# Changing a nanobody's interface with 4a-hydroxytetrahydrobiopterin dehydratase

The starting design is a 120-residue nanobody that sits against a helix and the neighbouring strands of 4a-hydroxytetrahydrobiopterin dehydratase from an unclassified Ferrovum. The structures and binding effects described here, however believable, are computed rather than measured.

Target sequence: MTQLLPLTDQDIAQALSQTLNNWSYVSQRLIRKWHTKNWLESMAVVNQISIIAEKEQHHPNLTIKYSEVIVELYTHDINAITRLDVILADAIEKDIQGIIN

Starting design: QVQLQESGGGLVQPGGSLRLSCAASGSISSDDVYGWYRQTPGNQRELVATIESEGTTLYADSLKGRFTISRENAENTVYLQMNSLKPEDTAIYYCKYDDLDDPEDIYNYWGQGTQVTVSS

Predicted complex (target, then binder):
């Protein structure tokens, strides 16, 4: 059984300094919002995030709206941010930023 | 739209103190996060501290105990109290504002930065 531990403040601050500087850390959640042109672009973003999440075997909360996609990450079983959340957030940021741009 | 204006930077001797301010104006929400980042030439911006609307803070580990982030919600202003300054603290300090209330808005805003120089 793999142990999942909450990340320290140092770990989270380092992630926010590097690839996740467009993410917000609030209430022990990592949150990212993308503005999209329309509902079809929002759906395209959500579909790509779904592919990434299945590859990483870790899944976000997603909110889709006509011109916006919101991603919320935390590890539900322990109600905290773990390395799985940062790994997934990093993968999402790298792939989605290259697509929406 | 949110505009951020940093102030309080300048030249200071090692061991000295400075207090940075960032005043936010425009479409300010009640559910937001302020942050301070700093950047030296040729490097990525590094997180210094964040503060949530109810006061919860996050600090970069190397700065904990020397720097204190605080906010005045009535004035839409965030502060960074910097004590025991060292030459390695020399950088441009940027204010960041994250709007969490309205998912329809652009939600990450950055100021233009204020220079802090600690003479060796």
């Amino acid at each position: 059984m793999t142990q999942l531990l909450p990340l320290t403040d140092q770990d989270i601050a380092q992630a926010l300094s590097q690839t996740l500087n467009n993410w917000s850390y609030v209430s022990q959640r990592l949150i990212r919002k993308w503005h999209t042109k329309n509902w079809l672009e929002s759906m395209a973003v959500v579909n790509q995030i779904s592919i990434i999440a299945e590859k990483e075997q870790h899944h976000p909360n997603l909110t889709i709206k006509y011109s916006e996609v919101i991603v919320e990450l935390y590890t539900h079983d322990i109600n905290a941010i773990t390395r799985l959340d940062v790994i997934l957030a990093d993968a999402i940021e790298k792939d989605i930023q290259g697509i929406i741009n | 739209q949110v505009q951020l204006q940093e102030s309080g930077g300048g030249l200071v001797q090692p061991g000295g103190s400075l207090r940075l301010s960032c005043a936010a104006s425009g479409s300010i929400s009640s559910d937001d996060v302020y942050g301070w980042y700093r950047q030296t030439p040729g490097n990525q911006r590094e997180l210094v501290a964040t503060i949530e609307s109810e006061g919860t803070t996050l600090y970069a580990d190397s700065l904990k105990g020397r720097f204190t982030i605080s906010r005045e919600n009535a004035e839409n202003t965030v502060y960074l109290q910097m004590n025991s300054l060292k030459p390695e603290d020399t950088a441009i300090y940027y204010c960041k504002y994250d709007d969490l209330d309205d998912p329809e808005d652009i939600y990450n805003y950055w100021g233009q930065g204020t220079q802090v120089t600690v003479s060796s």

Residues are numbered sequentially along each chain, not by an antibody scheme. The binder's framework residues L47 and D61, with L58 of CDR2, cover the target helix from D9 to S17. Binder V33 in CDR1 and E52 in CDR2 lie against target strand residue V26. In CDR3, K96 hydrogen-bonds to the target backbone at N21 and W23, D98 and Y107 bond to target S24, and Y107 also rests on target K33.

## Design 1: N108L

In terms of predicted binding, N108L makes the binder inferior to the starting design. N108, in CDR3, only grazes target N22 and S24. Leucine packs against N22, and other contacts appear, including a hydrogen bond from binder W110 to that residue. These gains do not explain the loss, though a hydrocarbon may be a poor partner for this polar loop.

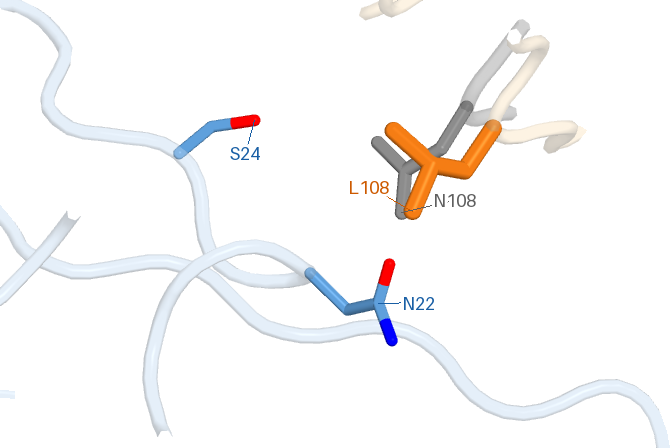
N108L beside target N22 and S24, with the old side chain gray, the new one orange and target residues blue. Each close-up shows one of several predicted models, with close polar atoms joined by dashes; the text goes by what most predictions agree on, which may be fewer bonds.

## Design 2: N108A

N108A is expected to weaken binding. Alanine makes only faint contact with target N22, although binder W110 again gains its hydrogen bond. Since both a small and a large nonpolar residue fall behind, the amide at position 108 may be useful. The starting design remains the running best.

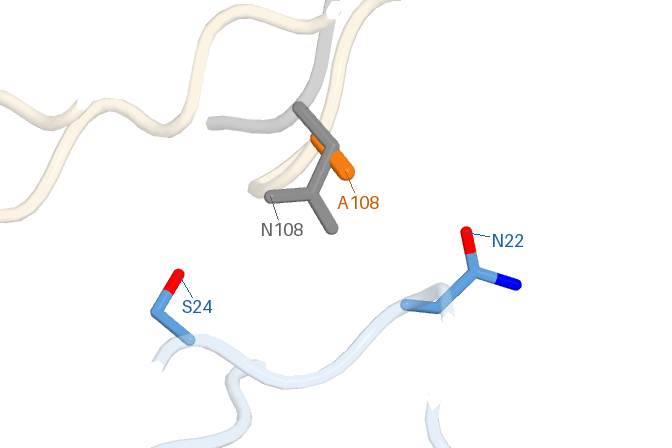
N108A with target N22 and S24.

## Design 3: E52D+D105P

When you put E52D+D105P into the binder, predicted affinity for the target rises. The shorter D52 keeps the hydrogen bond to the target's S27 backbone, while packing on target V26 is lost from binder positions 52 and 33. In CDR3, D105 has no steady partner, whereas proline brushes target H35.

Proline may stiffen the loop, and aspartate may hold its bond with less flexibility, but their contributions cannot be separated. Both changes are carried forward.

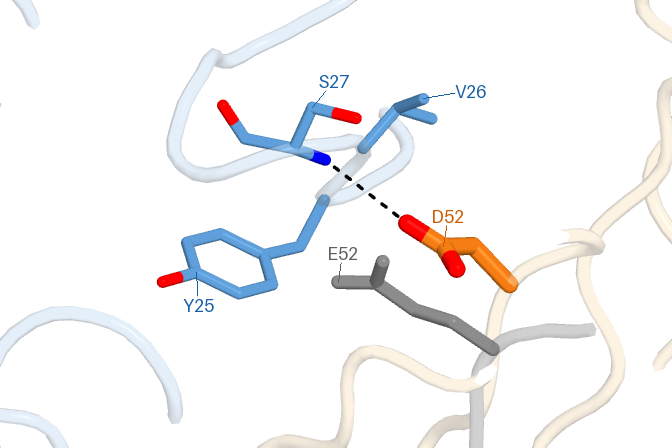
E52D with target Y25, V26 and S27.

## Design 4: K96F+D98N

Against the running best, K96F+D98N likely loses on binding, and by a wide predicted margin. Before the change, these CDR3 residues hydrogen-bond to the target's N21 backbone and S24, respectively. The variant cannot be placed reliably on the target, so its contacts are unknown. Phenylalanine cannot donate lysine's hydrogen bond, and asparagine removes the charge facing S24; either could be responsible.

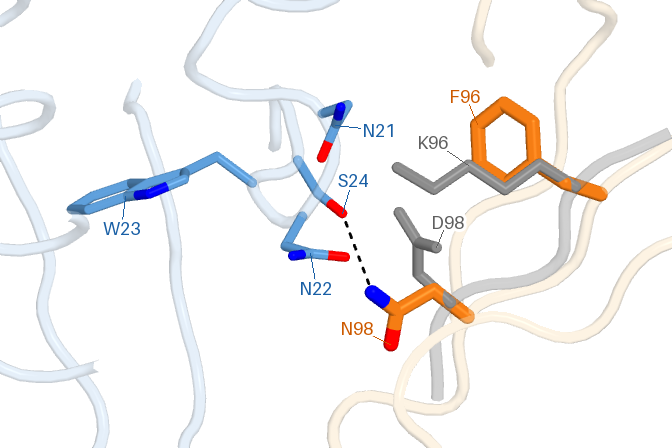
K96F+D98N with target N21, N22, W23 and S24.

## Design 5: L58I+D98T

The L58I+D98T variant is one to drop, as it is predicted to bind far worse. In the running best, L58 nestles among target D9, I12, A13 and Y25, and D98 bonds to target S24. No dependable arrangement emerges for the variant. Both new side chains branch close to the backbone, which might spoil the fit at either site.

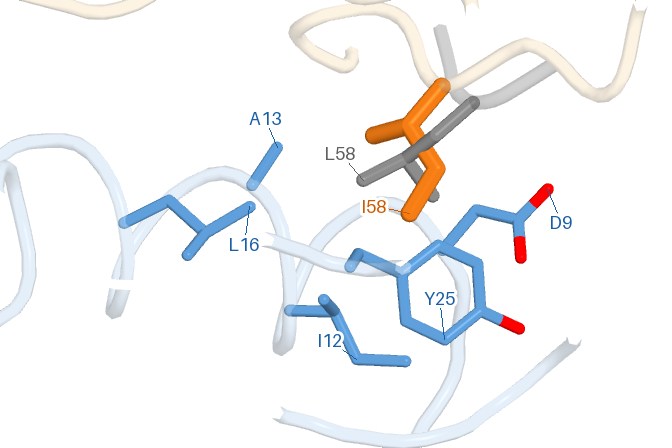
L58I with target D9, I12, A13, L16 and Y25.

## Design 6: D52K+E104D

With D52K+E104D, computed binding goes down sharply. Binder D52 accepts a hydrogen bond from the target's S27 backbone, while E104, in CDR3, scarcely reaches target H35. Lysine reverses the charge and cannot accept that bond, making it the likelier cause. This remains an inference, since the changes come together and the variant's position on the target is uncertain.

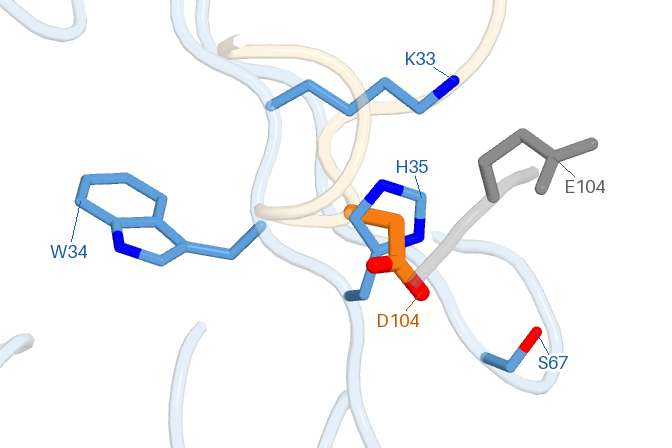
E104D, with the variant laid onto the earlier design's pose, beside target K33, W34, H35 and S67.

## Design 7: N108Q

In terms of modelled binding, N108Q makes the binder superior to the running best. Where asparagine only skims target N22, glutamine packs against it and hydrogen-bonds to its backbone. Neighbouring binder Y107 also gains bonds to target R32 and the K33 backbone.

The extra methylene appears to bring the amide within reach of the loop. That reading fits leucine and alanine too, since neither side chain can form the bond. N108Q joins the running best.

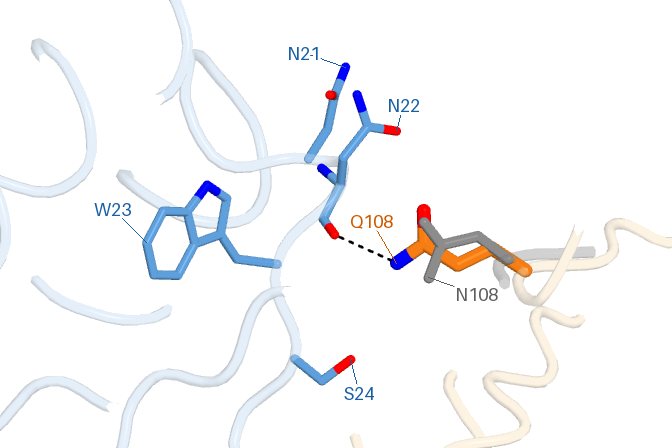
N108Q with target N21, N22, W23 and S24.

## Design 8: D102T+Y107W

D102T+Y107W is expected to improve binding. Position 102, in CDR3, bonds to target K33 through its own backbone with either side chain. At 107, tryptophan gives up tyrosine's hydrogen bonds to target N22 and R32, keeps the bond to the K33 backbone, and extends its packing from K33 to S24 and R32.

The broad indole ring plausibly suits the long aliphatic stems of arginine and lysine, though this design does not isolate its effect. Both changes are kept, even though binder D52 stops packing on target V26 and binder P103 loses a backbone bond to target H35.

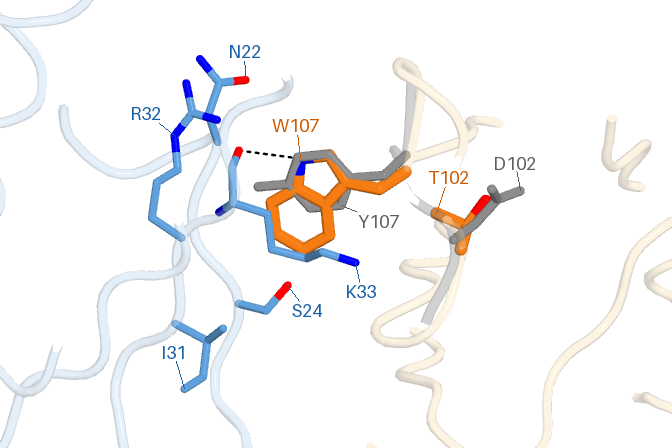
D102T+Y107W with target N22, S24, I31, R32 and K33.

## Design 9: E54H

When you put E54H into the binder, predicted affinity holds about level. Glutamate and histidine at this CDR2 position both lie at the fringe of target S27, which suggests that little depends on the side chain. Binder D52 gains a hydrogen bond to S27 without evident benefit, and the change is not kept.

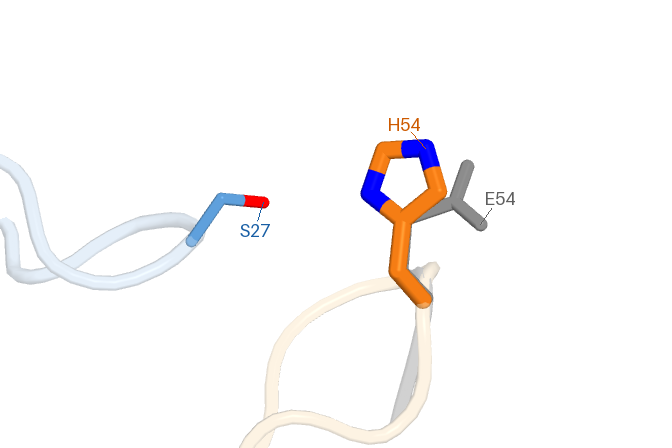
E54H with target S27.

## Design 10: W107Y+Q108N

Against the running best, W107Y+Q108N is predicted to lose on binding. Both positions return to their starting residues. Tyrosine bonds to the target's N22 backbone but lacks tryptophan's packing on S24 and R32, and asparagine loses glutamine's hold on N22. Bonds from binder Q44 to target S17 and from binder D99 to target K33 also disappear. T102 is still present, so it evidently cannot sustain the gains alone.

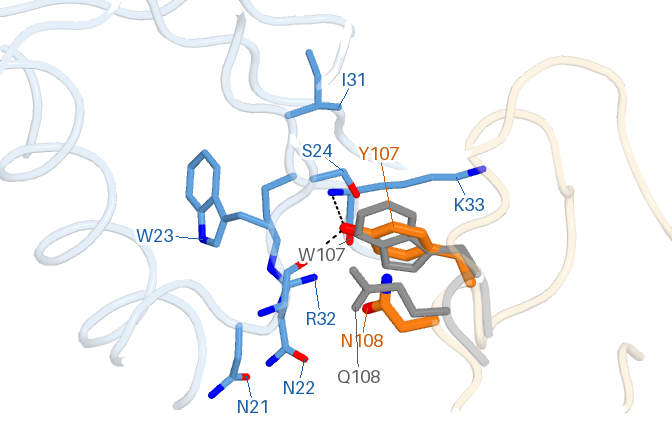
W107Y+Q108N with target N21 to S24 and I31 to K33.

## Design 11: L58I+T102E

The L58I+T102E variant is set aside, with far worse predicted binding. Isoleucine meets the same target residues as leucine, and E102 keeps the backbone bond to target K33, so the contacts do not explain the result. L58I has now appeared in two large losses, which casts suspicion on its shape, but each time another change accompanies it.

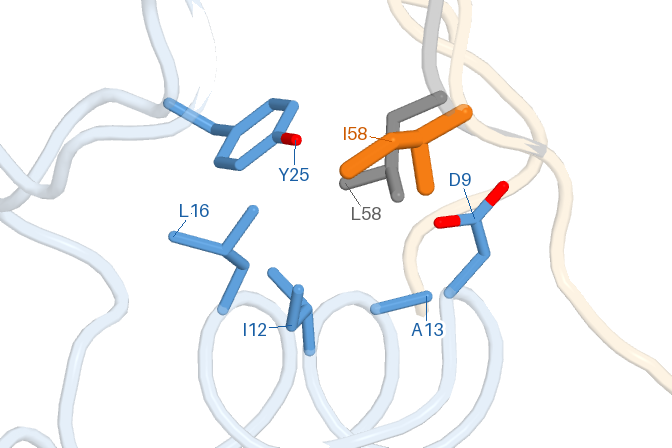
L58I among target D9, I12, A13, L16 and Y25.

## Design 12: T102S

With T102S, modelled binding stays roughly put. Serine preserves the backbone hydrogen bond to target K33, so threonine's methyl group seems dispensable. Binder Q44 loses its bond to the target's S17 backbone at no apparent cost. The running best retains T102.

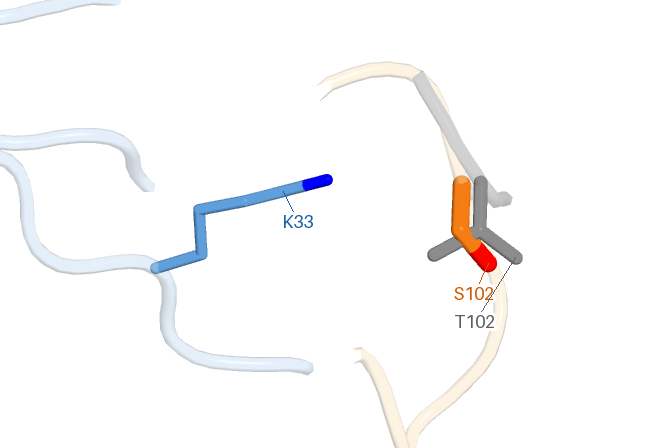
T102S with target K33.

## Design 13: V33F

In terms of predicted binding, V33F makes the binder far inferior to the running best. Valine sits lightly beside target Y25 and V26. Phenylalanine packs against V26, but binder L58 loses its contact with target I12, and binder Q44 its bond to target S17. The bulky ring may wedge the binder away from the helix, so that a local gain costs more elsewhere.

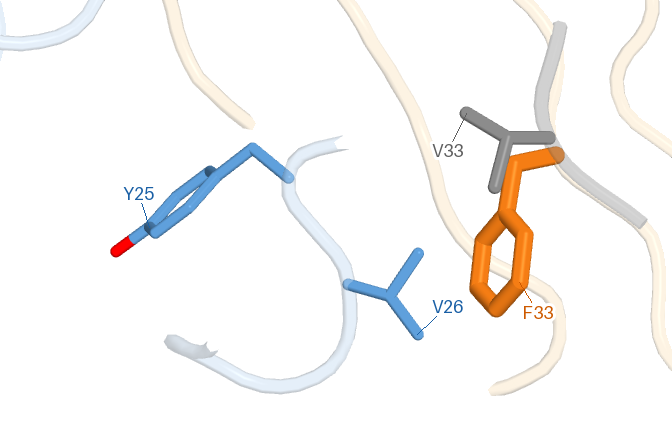
V33F with target Y25 and V26.

## Design 14: P105K

P105K is expected to leave binding about as it is. Proline rests against target H35 in the running best, and lysine does the same, presumably through its aliphatic stem. Proline's rigidity therefore seems unnecessary in this setting. With nothing gained, P105 stays.

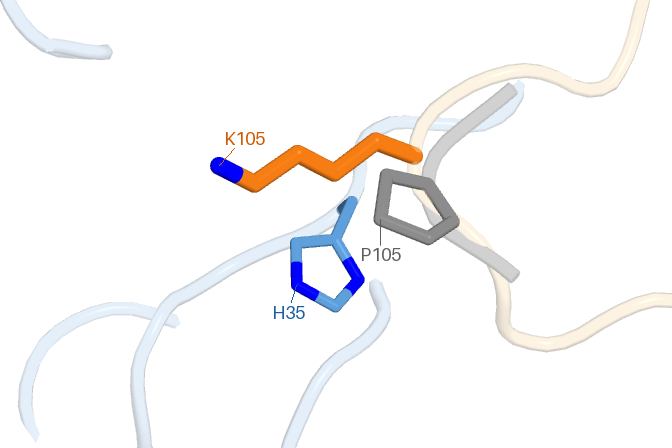
P105K with target H35.

## Design 15: T50V+L58M

When you put T50V+L58M into the binder, computed affinity falls. Position 50, in CDR2, remains in marginal contact with target Y25, and methionine covers the same target residues as leucine. However, binder D52 and Q44 lose their bonds to the target backbone at S27 and S17. Either the missing hydroxyl or the longer, more flexible methionine could shift how the binder sits.

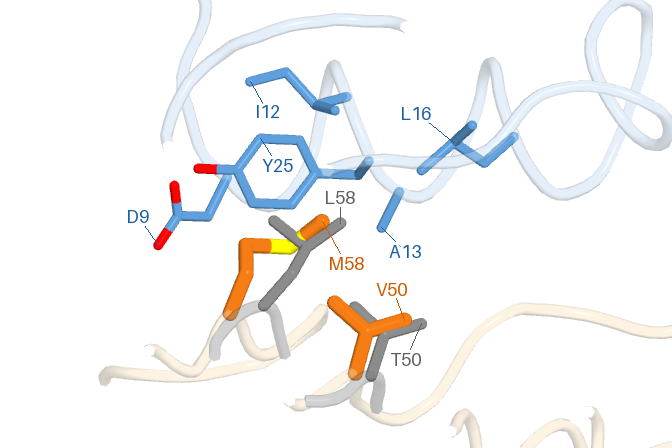
T50V+L58M with target D9, I12, A13, L16 and Y25.

## Design 16: W107T

Against the running best, W107T loses on predicted binding. Threonine hardly reaches target K33, forfeiting tryptophan's packing across S24, R32 and K33 and its bond to the K33 backbone. Binder D99 also loses its backbone bond to K33. This single change supports the value of a large ring at 107.

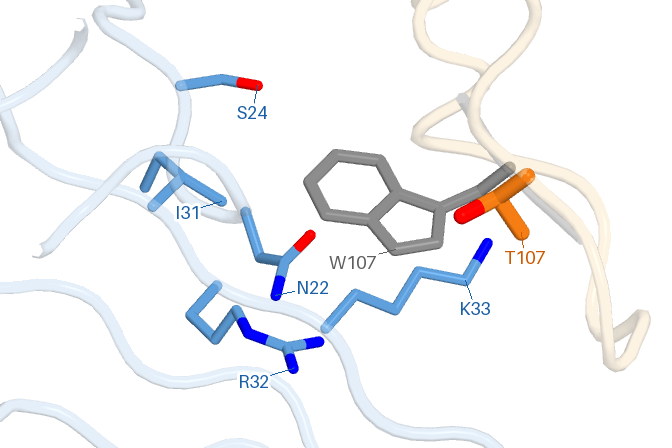
W107T with target N22, S24, I31, R32 and K33.

## Design 17: Y59F

The Y59F variant brings no clear gain or loss in predicted binding. This CDR2 tyrosine grazes target D9 and A13, and phenylalanine lies just as loosely by D9 and Q10. The hydroxyl appears to matter little, as does the bond from binder Q44 to target S17, which is again lost. Y59 is retained.

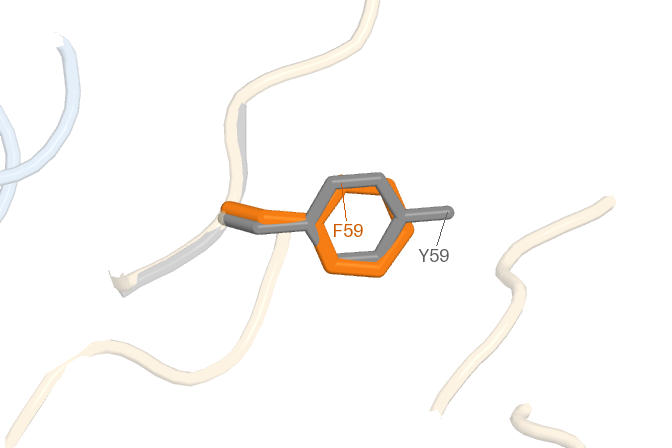
Y59F, with no target residue close enough to be drawn.

## What the target wants from a binder

The overall best is design 8, which carries E52D+D102T+D105P+Y107W+N108Q. Its interface is modelled with confidence, and it is predicted to bind far better than the starting design.

Final sequence: QVQLQESGGGLVQPGGSLRLSCAASGSISSDDVYGWYRQTPGNQRELVATIDSEGTTLYADSLKGRFTISRENAENTVYLQMNSLKPEDTAIYYCKYDDLDTPEPIWQYWGQGTQVTVSS

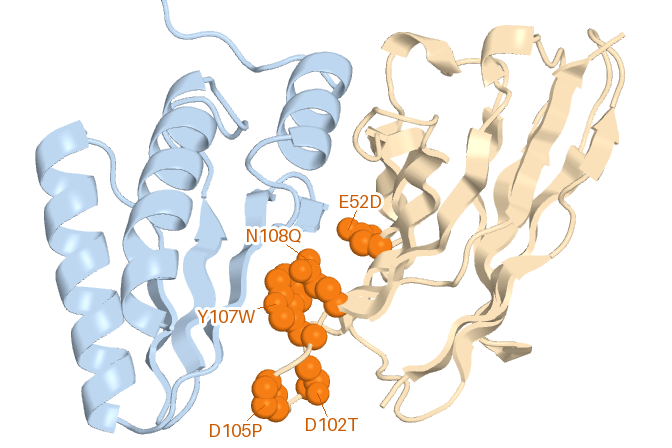
The whole final complex, with the target pale blue, the binder pale orange and side chains that differ from the start as orange spheres.

The predictions favor a CDR3 that combines broad packing with hydrogen bonds to the target backbone. The clearest preferences are a large aromatic residue at binder position 107, where tryptophan spans target S24, R32 and K33, and glutamine at 108, long enough to bond to target N22. Binder K96, D98 and D52 supply polar contacts to target N21, S24 and S27, while binder L47 and L58 provide a hydrophobic surface for the helix. The evidence for these is less direct, since L47 is never varied and the others change only in pairs.

Binder positions 54, 59, 102 and 105 tolerate histidine, phenylalanine, serine and lysine, respectively. The predictions disfavor a bulky ring at 33, a small residue at 107 and nonpolar residues at 108. They also argue for caution in replacing leucine at 58, reversing the charge at 52, placing glutamate at 102 or disturbing K96 and D98.